Target, a type II toxin-antitoxin system RelE/ParE family toxin from Opitutae: MQIRHLKEAVADARREYLFWQKQRAGLEKEFAEEFEAAIRAISLSPDGYVRVSKKRELRRFYEKRFHTQIIYEHLPEENLLQIVRVYNARMNPFRFVPEE

Starting design, a 94-residue minibinder: PSLVDQMLELARNGGSEEEVRAVAREMTIDEKIEFLRAVIDDPELEEAGADIGSILFDEANAANGGREDTPEMIALRDVIDDVATKALKHLFDR

Modelled complex:
Amino acid sequence: MQIRHLKEAVADARREYLFWQKQRAGLEKEFAEEFEAAIRAISLSPDGYVRVSKKRELRRFYEKRFHTQIIYEHLPEENLLQIVRVYNARMNPFRFVPEE
Amino acid sequence: PSLVDQMLELARNGGSEEEVRAVAREMTIDEKIEFLRAVIDDPELEEAGADIGSILFDEANAANGGREDTPEMIALRDVIDDVATKALKHLFDR
Repeated sequence: MQIRHLKEAVADARREYLFWQKQRAGLEKEFAEEFEAAIRAISLSPDGYVRVSKKRELRRFYEKRFHTQIIYEHLPEENLLQIVRVYNARMNPFRFVPEE
Repeated sequence: PSLVDQMLELARNGGSEEEVRAVAREMTIDEKIEFLRAVIDDPELEEAGADIGSILFDEANAANGGREDTPEMIALRDVIDDVATKALKHLFDR
């Protein structure tokens, strides 16, 4: 399965990476490891996580250690997993959900 | 030099946003994609290429009347996202 991060999700993930780096040196590497593990978990069960939009196949994965919410879309006809947004539970989640 | 070559030079030398936009306004969508495909696997250029990619999309969108759903705009967006994905993976693998 091909994994594509939308440019907005890349900016989100980079912002989270840098946030954790500022909290403690080395924590950003642990964040990156958990993020990659989350992507692998989504890839193994792309339709197994909660839907968050009726009009798109948008789903949410919750990574519990860093409280990272990964919004993604599975496009099975293209064998593609698209990461749409990445945000932390400390942020207002409705602010980052893509419009229908 | 071609517009693609000019943009590659800006990526290598750290051109200003204004310089990048000036070249981007004259590039066709195909030329924008050609630039992005040239930088996607170049570790020296992929981060600059991701930054430039956002400007390329903005200029193409403006030239296309704000329509993002045309086949050529979709193709451009897909390549921009691929460059950004590579840049993120490189960051995480460091």

The site comprised a target strand (Q2 to H5), the loop residue L6, and helical surface from K7 to Y17 and from K29 to E36. The binder met it mainly with helix 5. Binder R77, D78, I80, D81 and D82 faced the charged patch around target R4, K7 and E8. Further along, binder A84, T85, L88, L91 and F92 followed the surface past target H5 and V10 toward Y17 and F35. From helix 4, binder E47 formed a salt bridge with target R14.

All structures and binding outcomes here were predicted by computer, and none was measured. Each substitution was made in the binder, on the best design so far, called the incumbent.

## Mutant 1: L91→F

Predicted affinity was far lower with L91→F. The leucine, late in helix 5, had rested against target R14 and Y17, whereas the mutant could not be placed reliably. A rigid aromatic ring may have fitted poorly against those long side chains.

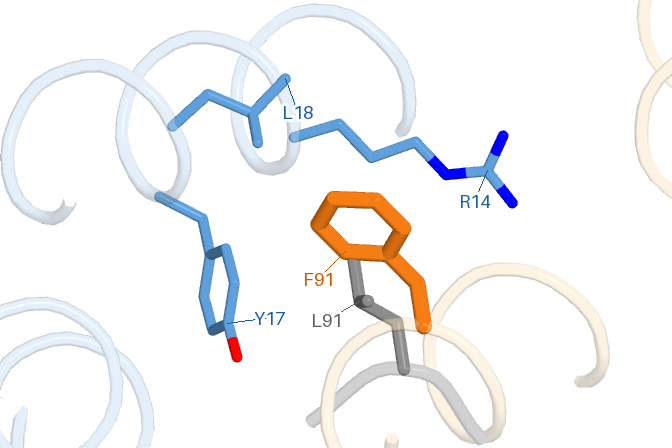
L91→F near target R14, Y17 and L18, with the old side chain gray, the new one orange and target residues blue. Throughout, dashed lines are the polar contacts of just the one model drawn; the text goes by what most predictions agree on, which may be fewer bonds.

## Mutant 2: T85→Q

T85→Q made the modelled interaction much weaker. Threonine, midway along helix 5, had touched target H5 and hydrogen-bonded to its backbone. No dependable pose emerged with glutamine, whose polar group probably reached too far to reproduce that short bond.

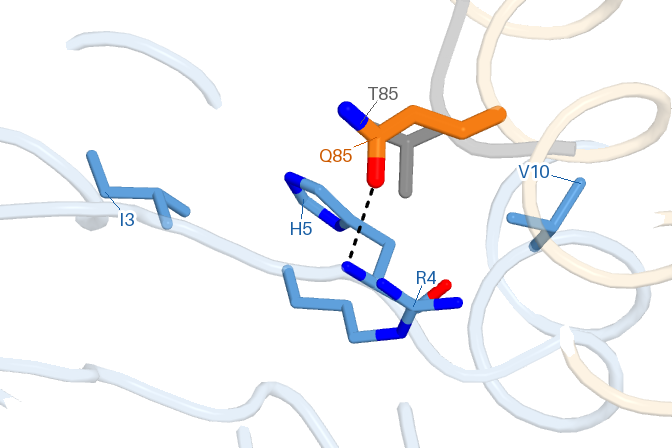
T85→Q beside target I3, R4, H5 and V10.

## Mutant 3: D93→R

D93→R was expected to enhance affinity, and the mutant became the incumbent. Neither residue, at the end of helix 5, kept a steady contact with the target, so the contacts did not explain the gain. Removing a negative charge from the helix's C-terminal end may have stabilized it.

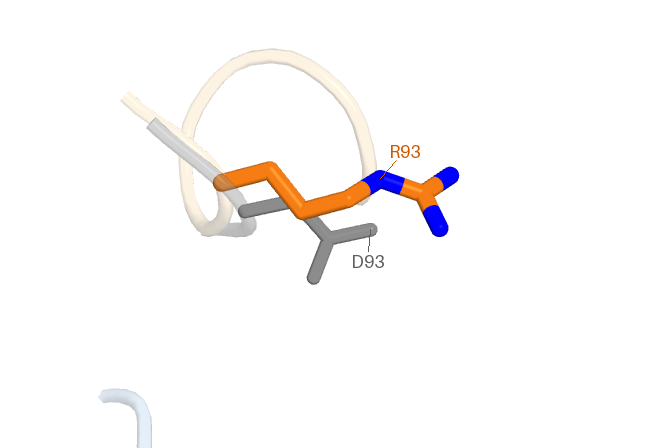
D93→R, with no target residue near enough to draw.

## Mutant 4: D81→V

With D81→V, predicted affinity fell sharply. The helix 5 aspartate had lain against target R4 and L6 and hydrogen-bonded to the backbone of K7. The mutant had no reliable binding mode, plausibly because valine's branched, nonpolar side chain could not accept such a bond.

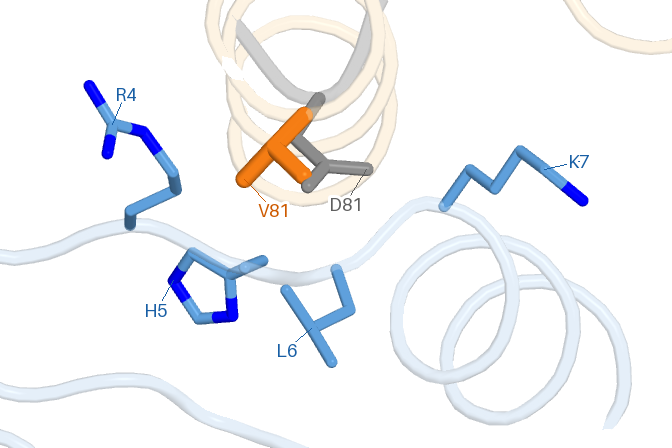
D81→V laid onto the earlier design's pose, with target R4, H5, L6 and K7.

## Mutant 5: R94→Y

The modelled interaction got weaker with R94→Y. The binder's terminal arginine had made a backbone hydrogen bond to target K29; tyrosine instead hydrogen-bonded to target H5 and leaned on E36. Binder F92 traded target E36 for A13 and F31, while binder R77 came near the like charge of target K7. The new contacts apparently did not repay this rearrangement.

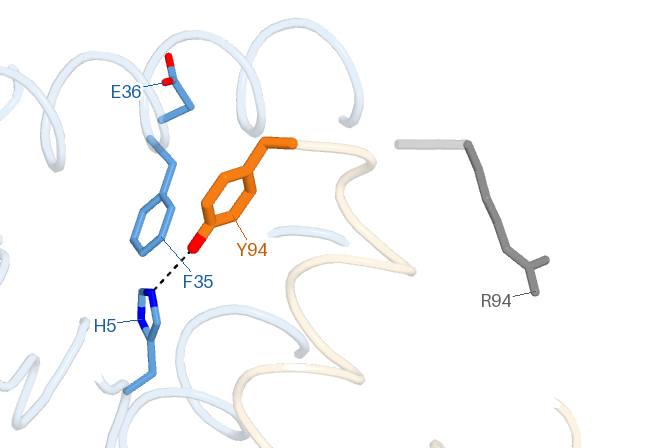
R94→Y with target H5, F35 and E36, the old binder laid onto the new pose.

## Mutant 6: D81→S

D81→S left predicted affinity about the same, and the incumbent stayed. Serine preserved the contacts with target R4 and L6 and the bond to the K7 backbone, although binder A84 lost touch with K7. Set beside valine, this suggested that a small hydrogen-bonding residue could suffice in this background.

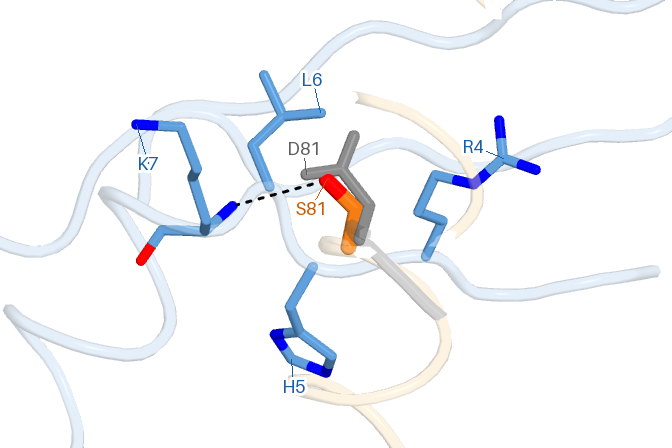
D81→S beside target R4, H5, L6 and K7.

## Mutant 7: L91→M

L91→M was expected to reduce affinity. Methionine retained leucine's contacts with target R14 and Y17 and also reached L18. The wider reach brought no net benefit, perhaps because a flexible chain costs more to hold in place.

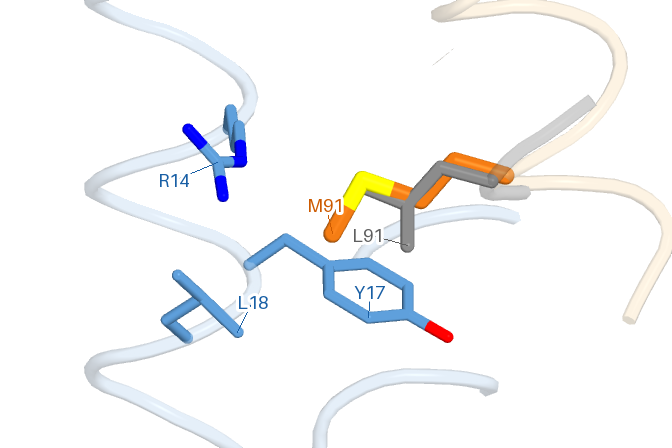
L91→M with target R14, Y17 and L18.

## Mutant 8: R77→A

Predicted affinity was much lower after R77→A. The helix 5 arginine had formed a salt bridge with target E8, which alanine could not supply, and the complex became uncertain. That charge pair likely helped to locate this end of the helix.

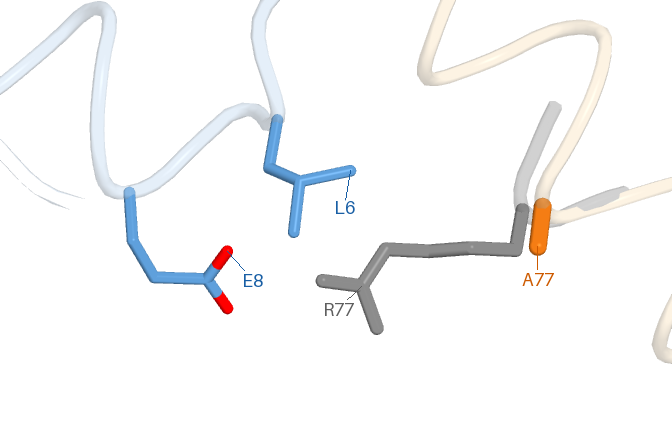
R77→A laid onto the earlier design's pose, with target L6 and E8.

## Mutant 9: L91→W

L91→W greatly weakened the modelled interaction. No trustworthy arrangement replaced leucine's fit against target R14 and Y17. As with phenylalanine, a broad, flat ring seemed ill suited to the space.

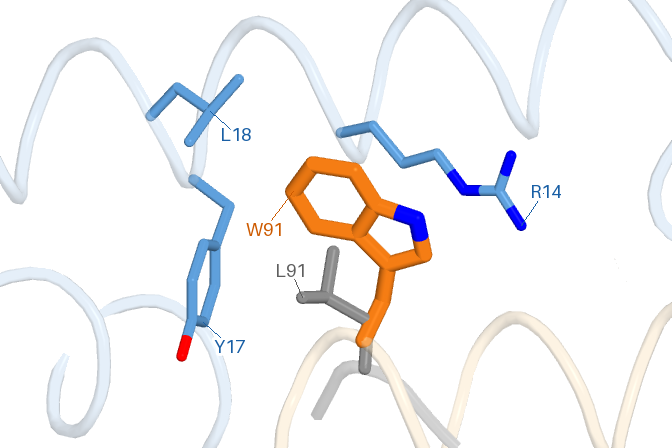
L91→W near target R14, Y17 and L18.

## Mutant 10: L91→Q

For L91→Q, predicted affinity was far lower. Glutamine is near leucine in size, yet the mutant found no convincing pose. Its amide was probably a poor partner for the ring of target Y17 and the hydrocarbon stem of R14.

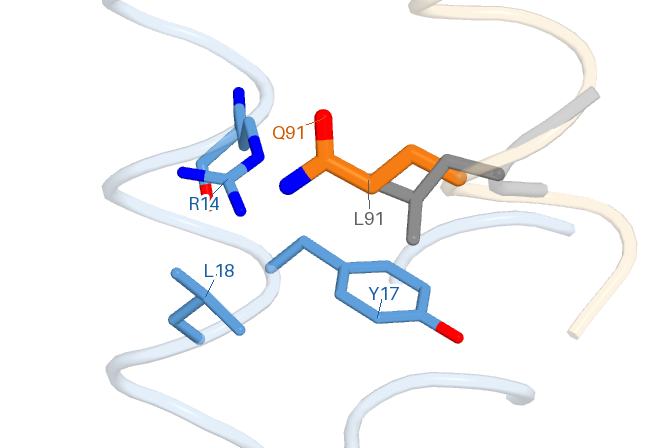
L91→Q laid onto the earlier design's pose, with target R14, Y17 and L18.

## Mutant 11: A84→L

A84→L was expected to reduce affinity severely. The alanine in helix 5 had sat against target K7 and V10, and with leucine the binder's placement was unresolved. There was probably room for little more than a methyl group.

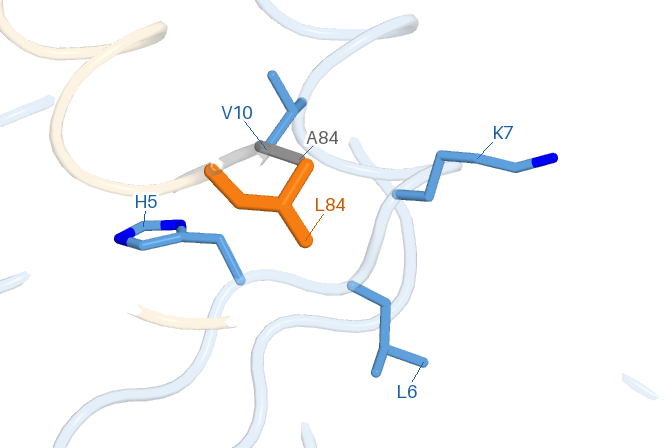
A84→L among target H5, L6, K7 and V10.

## Mutant 12: L91→I

The modelled interaction became far weaker with L91→I. Even leucine's isomer gave no reliable pose against target R14 and Y17. Isoleucine branches closer to the backbone, so shape appeared to matter here as well as hydrophobicity.

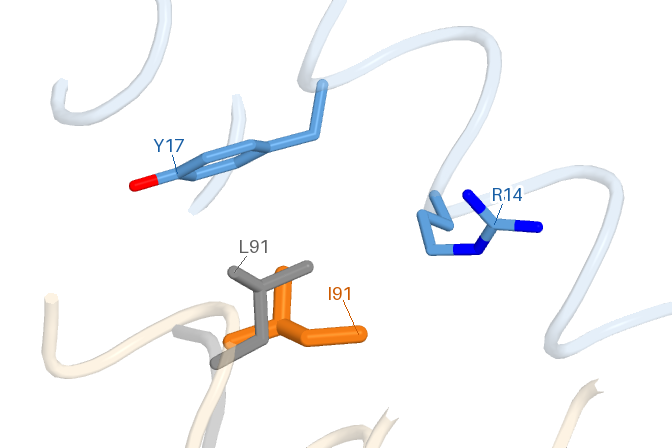
L91→I beside target R14 and Y17.

## Mutant 13: L88→F

L88→F lowered predicted affinity. At this helix 5 position, phenylalanine kept leucine's contacts with target H5, V10 and A13 and added F35. However, binder L91 lost target Y17, and binder D78 and D81 no longer nestled against target R4, though D78 gained a backbone hydrogen bond to it. Binder R77 also approached the positive target K7. The larger ring seemed to disturb the seating of the whole helix.

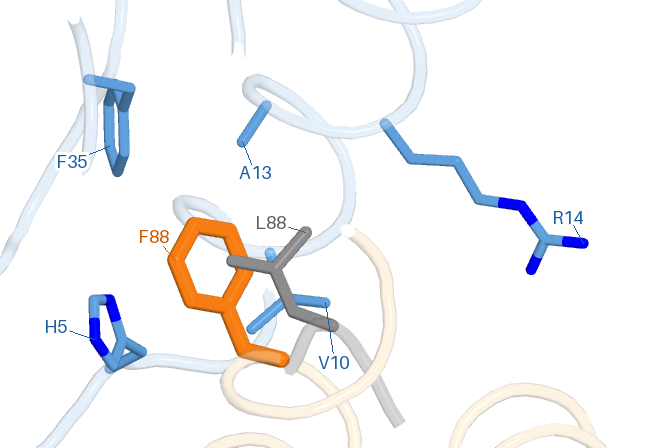
L88→F with target H5, V10, A13, R14 and F35.

## Mutant 14: I80→V

Predicted affinity was higher with I80→V, which was carried forward alongside D93→R. Both side chains touched target K7 from helix 5, so the contacts offered no clear reason. The smaller valine may have accommodated the lysine more easily.

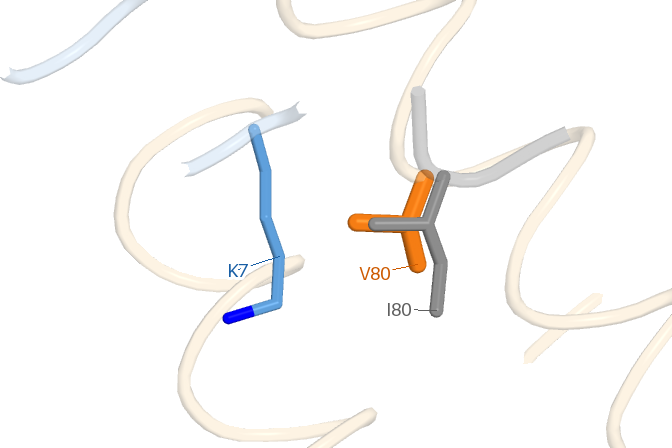
I80→V beside target K7.

## Mutant 15: E46→V

E46→V strengthened the modelled interaction and was added to the incumbent. This helix 4 position had no persistent target contact before or after. Any effect was presumably indirect, through overall charge or the arrangement of the binder's helices.

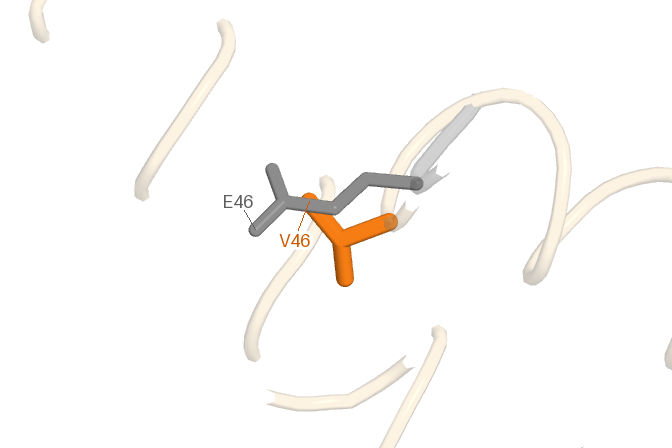
E46→V, with no target residue close enough to show.

## Mutant 16: L88→A

A large drop in predicted affinity followed L88→A. Leucine had covered target H5, V10 and A13, and without it no dependable complex formed in the model. Alanine probably left that hollow underfilled, a costlier mismatch than phenylalanine's extra bulk.

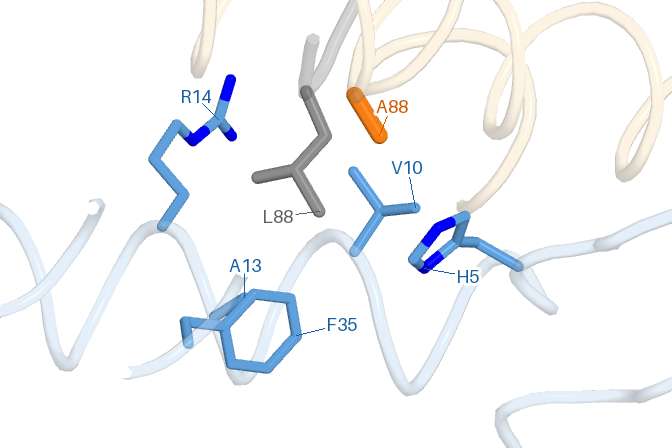
L88→A with target H5, V10, A13, R14 and F35.

## Mutant 17: D81→S

D81→S, now made on the incumbent carrying V46 and V80, was expected to reduce affinity greatly. Serine again kept the contacts with target R4, L6 and the K7 backbone, and it removed a negative charge near target E8. Yet binder R77 lost both its contact with target K7 and its salt bridge to E8.

That loss may explain the contrast with mutant 6, and it agreed with the result of R77→A. Since both valines had entered in the meantime, neither could be singled out as the reason serine was no longer tolerated.

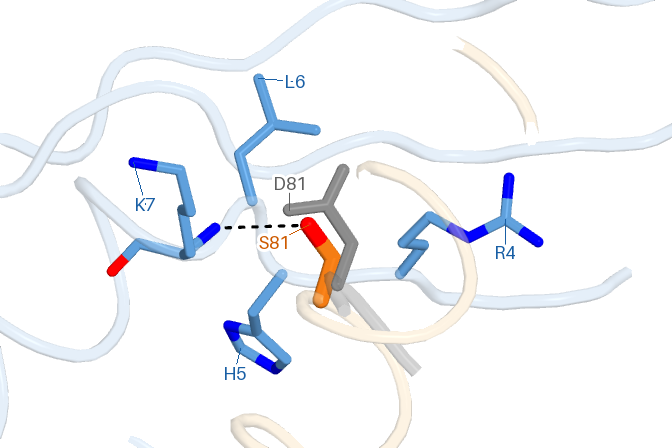
D81→S near target R4, H5, L6 and K7.

## The final design

The best design carried E46→V, I80→V and D93→R: PSLVDQMLELARNGGSEEEVRAVAREMTIDEKIEFLRAVIDDPELVEAGADIGSILFDEANAANGGREDTPEMIALRDVVDDVATKALKHLFRR

Its predicted affinity was far higher than the starting design's, and its interface was modelled with confidence. Helix 5 retained its original contacts. In helix 4, binder D51 took over from E47 as the salt-bridge partner of target R14, and binder F57 touched target K7; neither change could be assigned to one substitution.

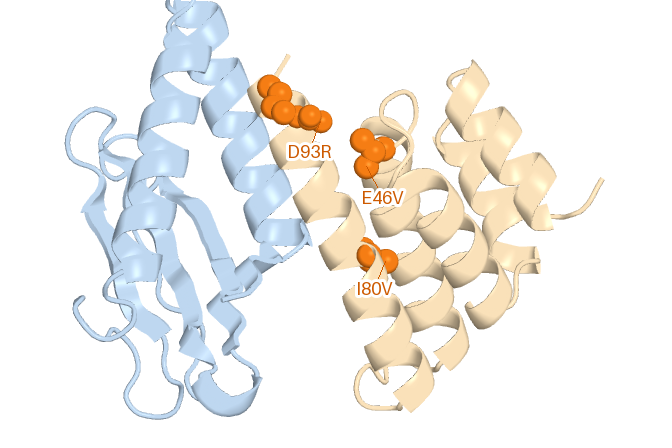
The final complex, with the target pale blue, the binder pale orange and side chains differing from the start as orange spheres.

## What the target wanted

The predictions favored a helix with charged and polar residues at one end of its binding face and closely fitted hydrophobic ones at the other. They favored arginine at binder position 77 opposite target E8, and short hydrogen-bonding residues against the target backbone: threonine at 85 and aspartate at 81, where serine served in only one of two backgrounds. Alanine was preferred at 84, valine over isoleucine at 80, and leucine at both 88 and 91. Binder D78 and D82 paired with target R4, and binder F92 lay against target Y17, A32, F35 and E36, but these binder positions were never varied.

The predictions disfavored extra bulk at 84, a long side chain at 85, valine at 81, a much smaller or larger residue at 88, and every replacement tried at 91, with methionine the least harmful. Reaching additional target residues did not ensure a stronger modelled interaction. The predicted gains came from a small trim at 80 and from V46 and R93, away from direct contact, with the central contacts left intact.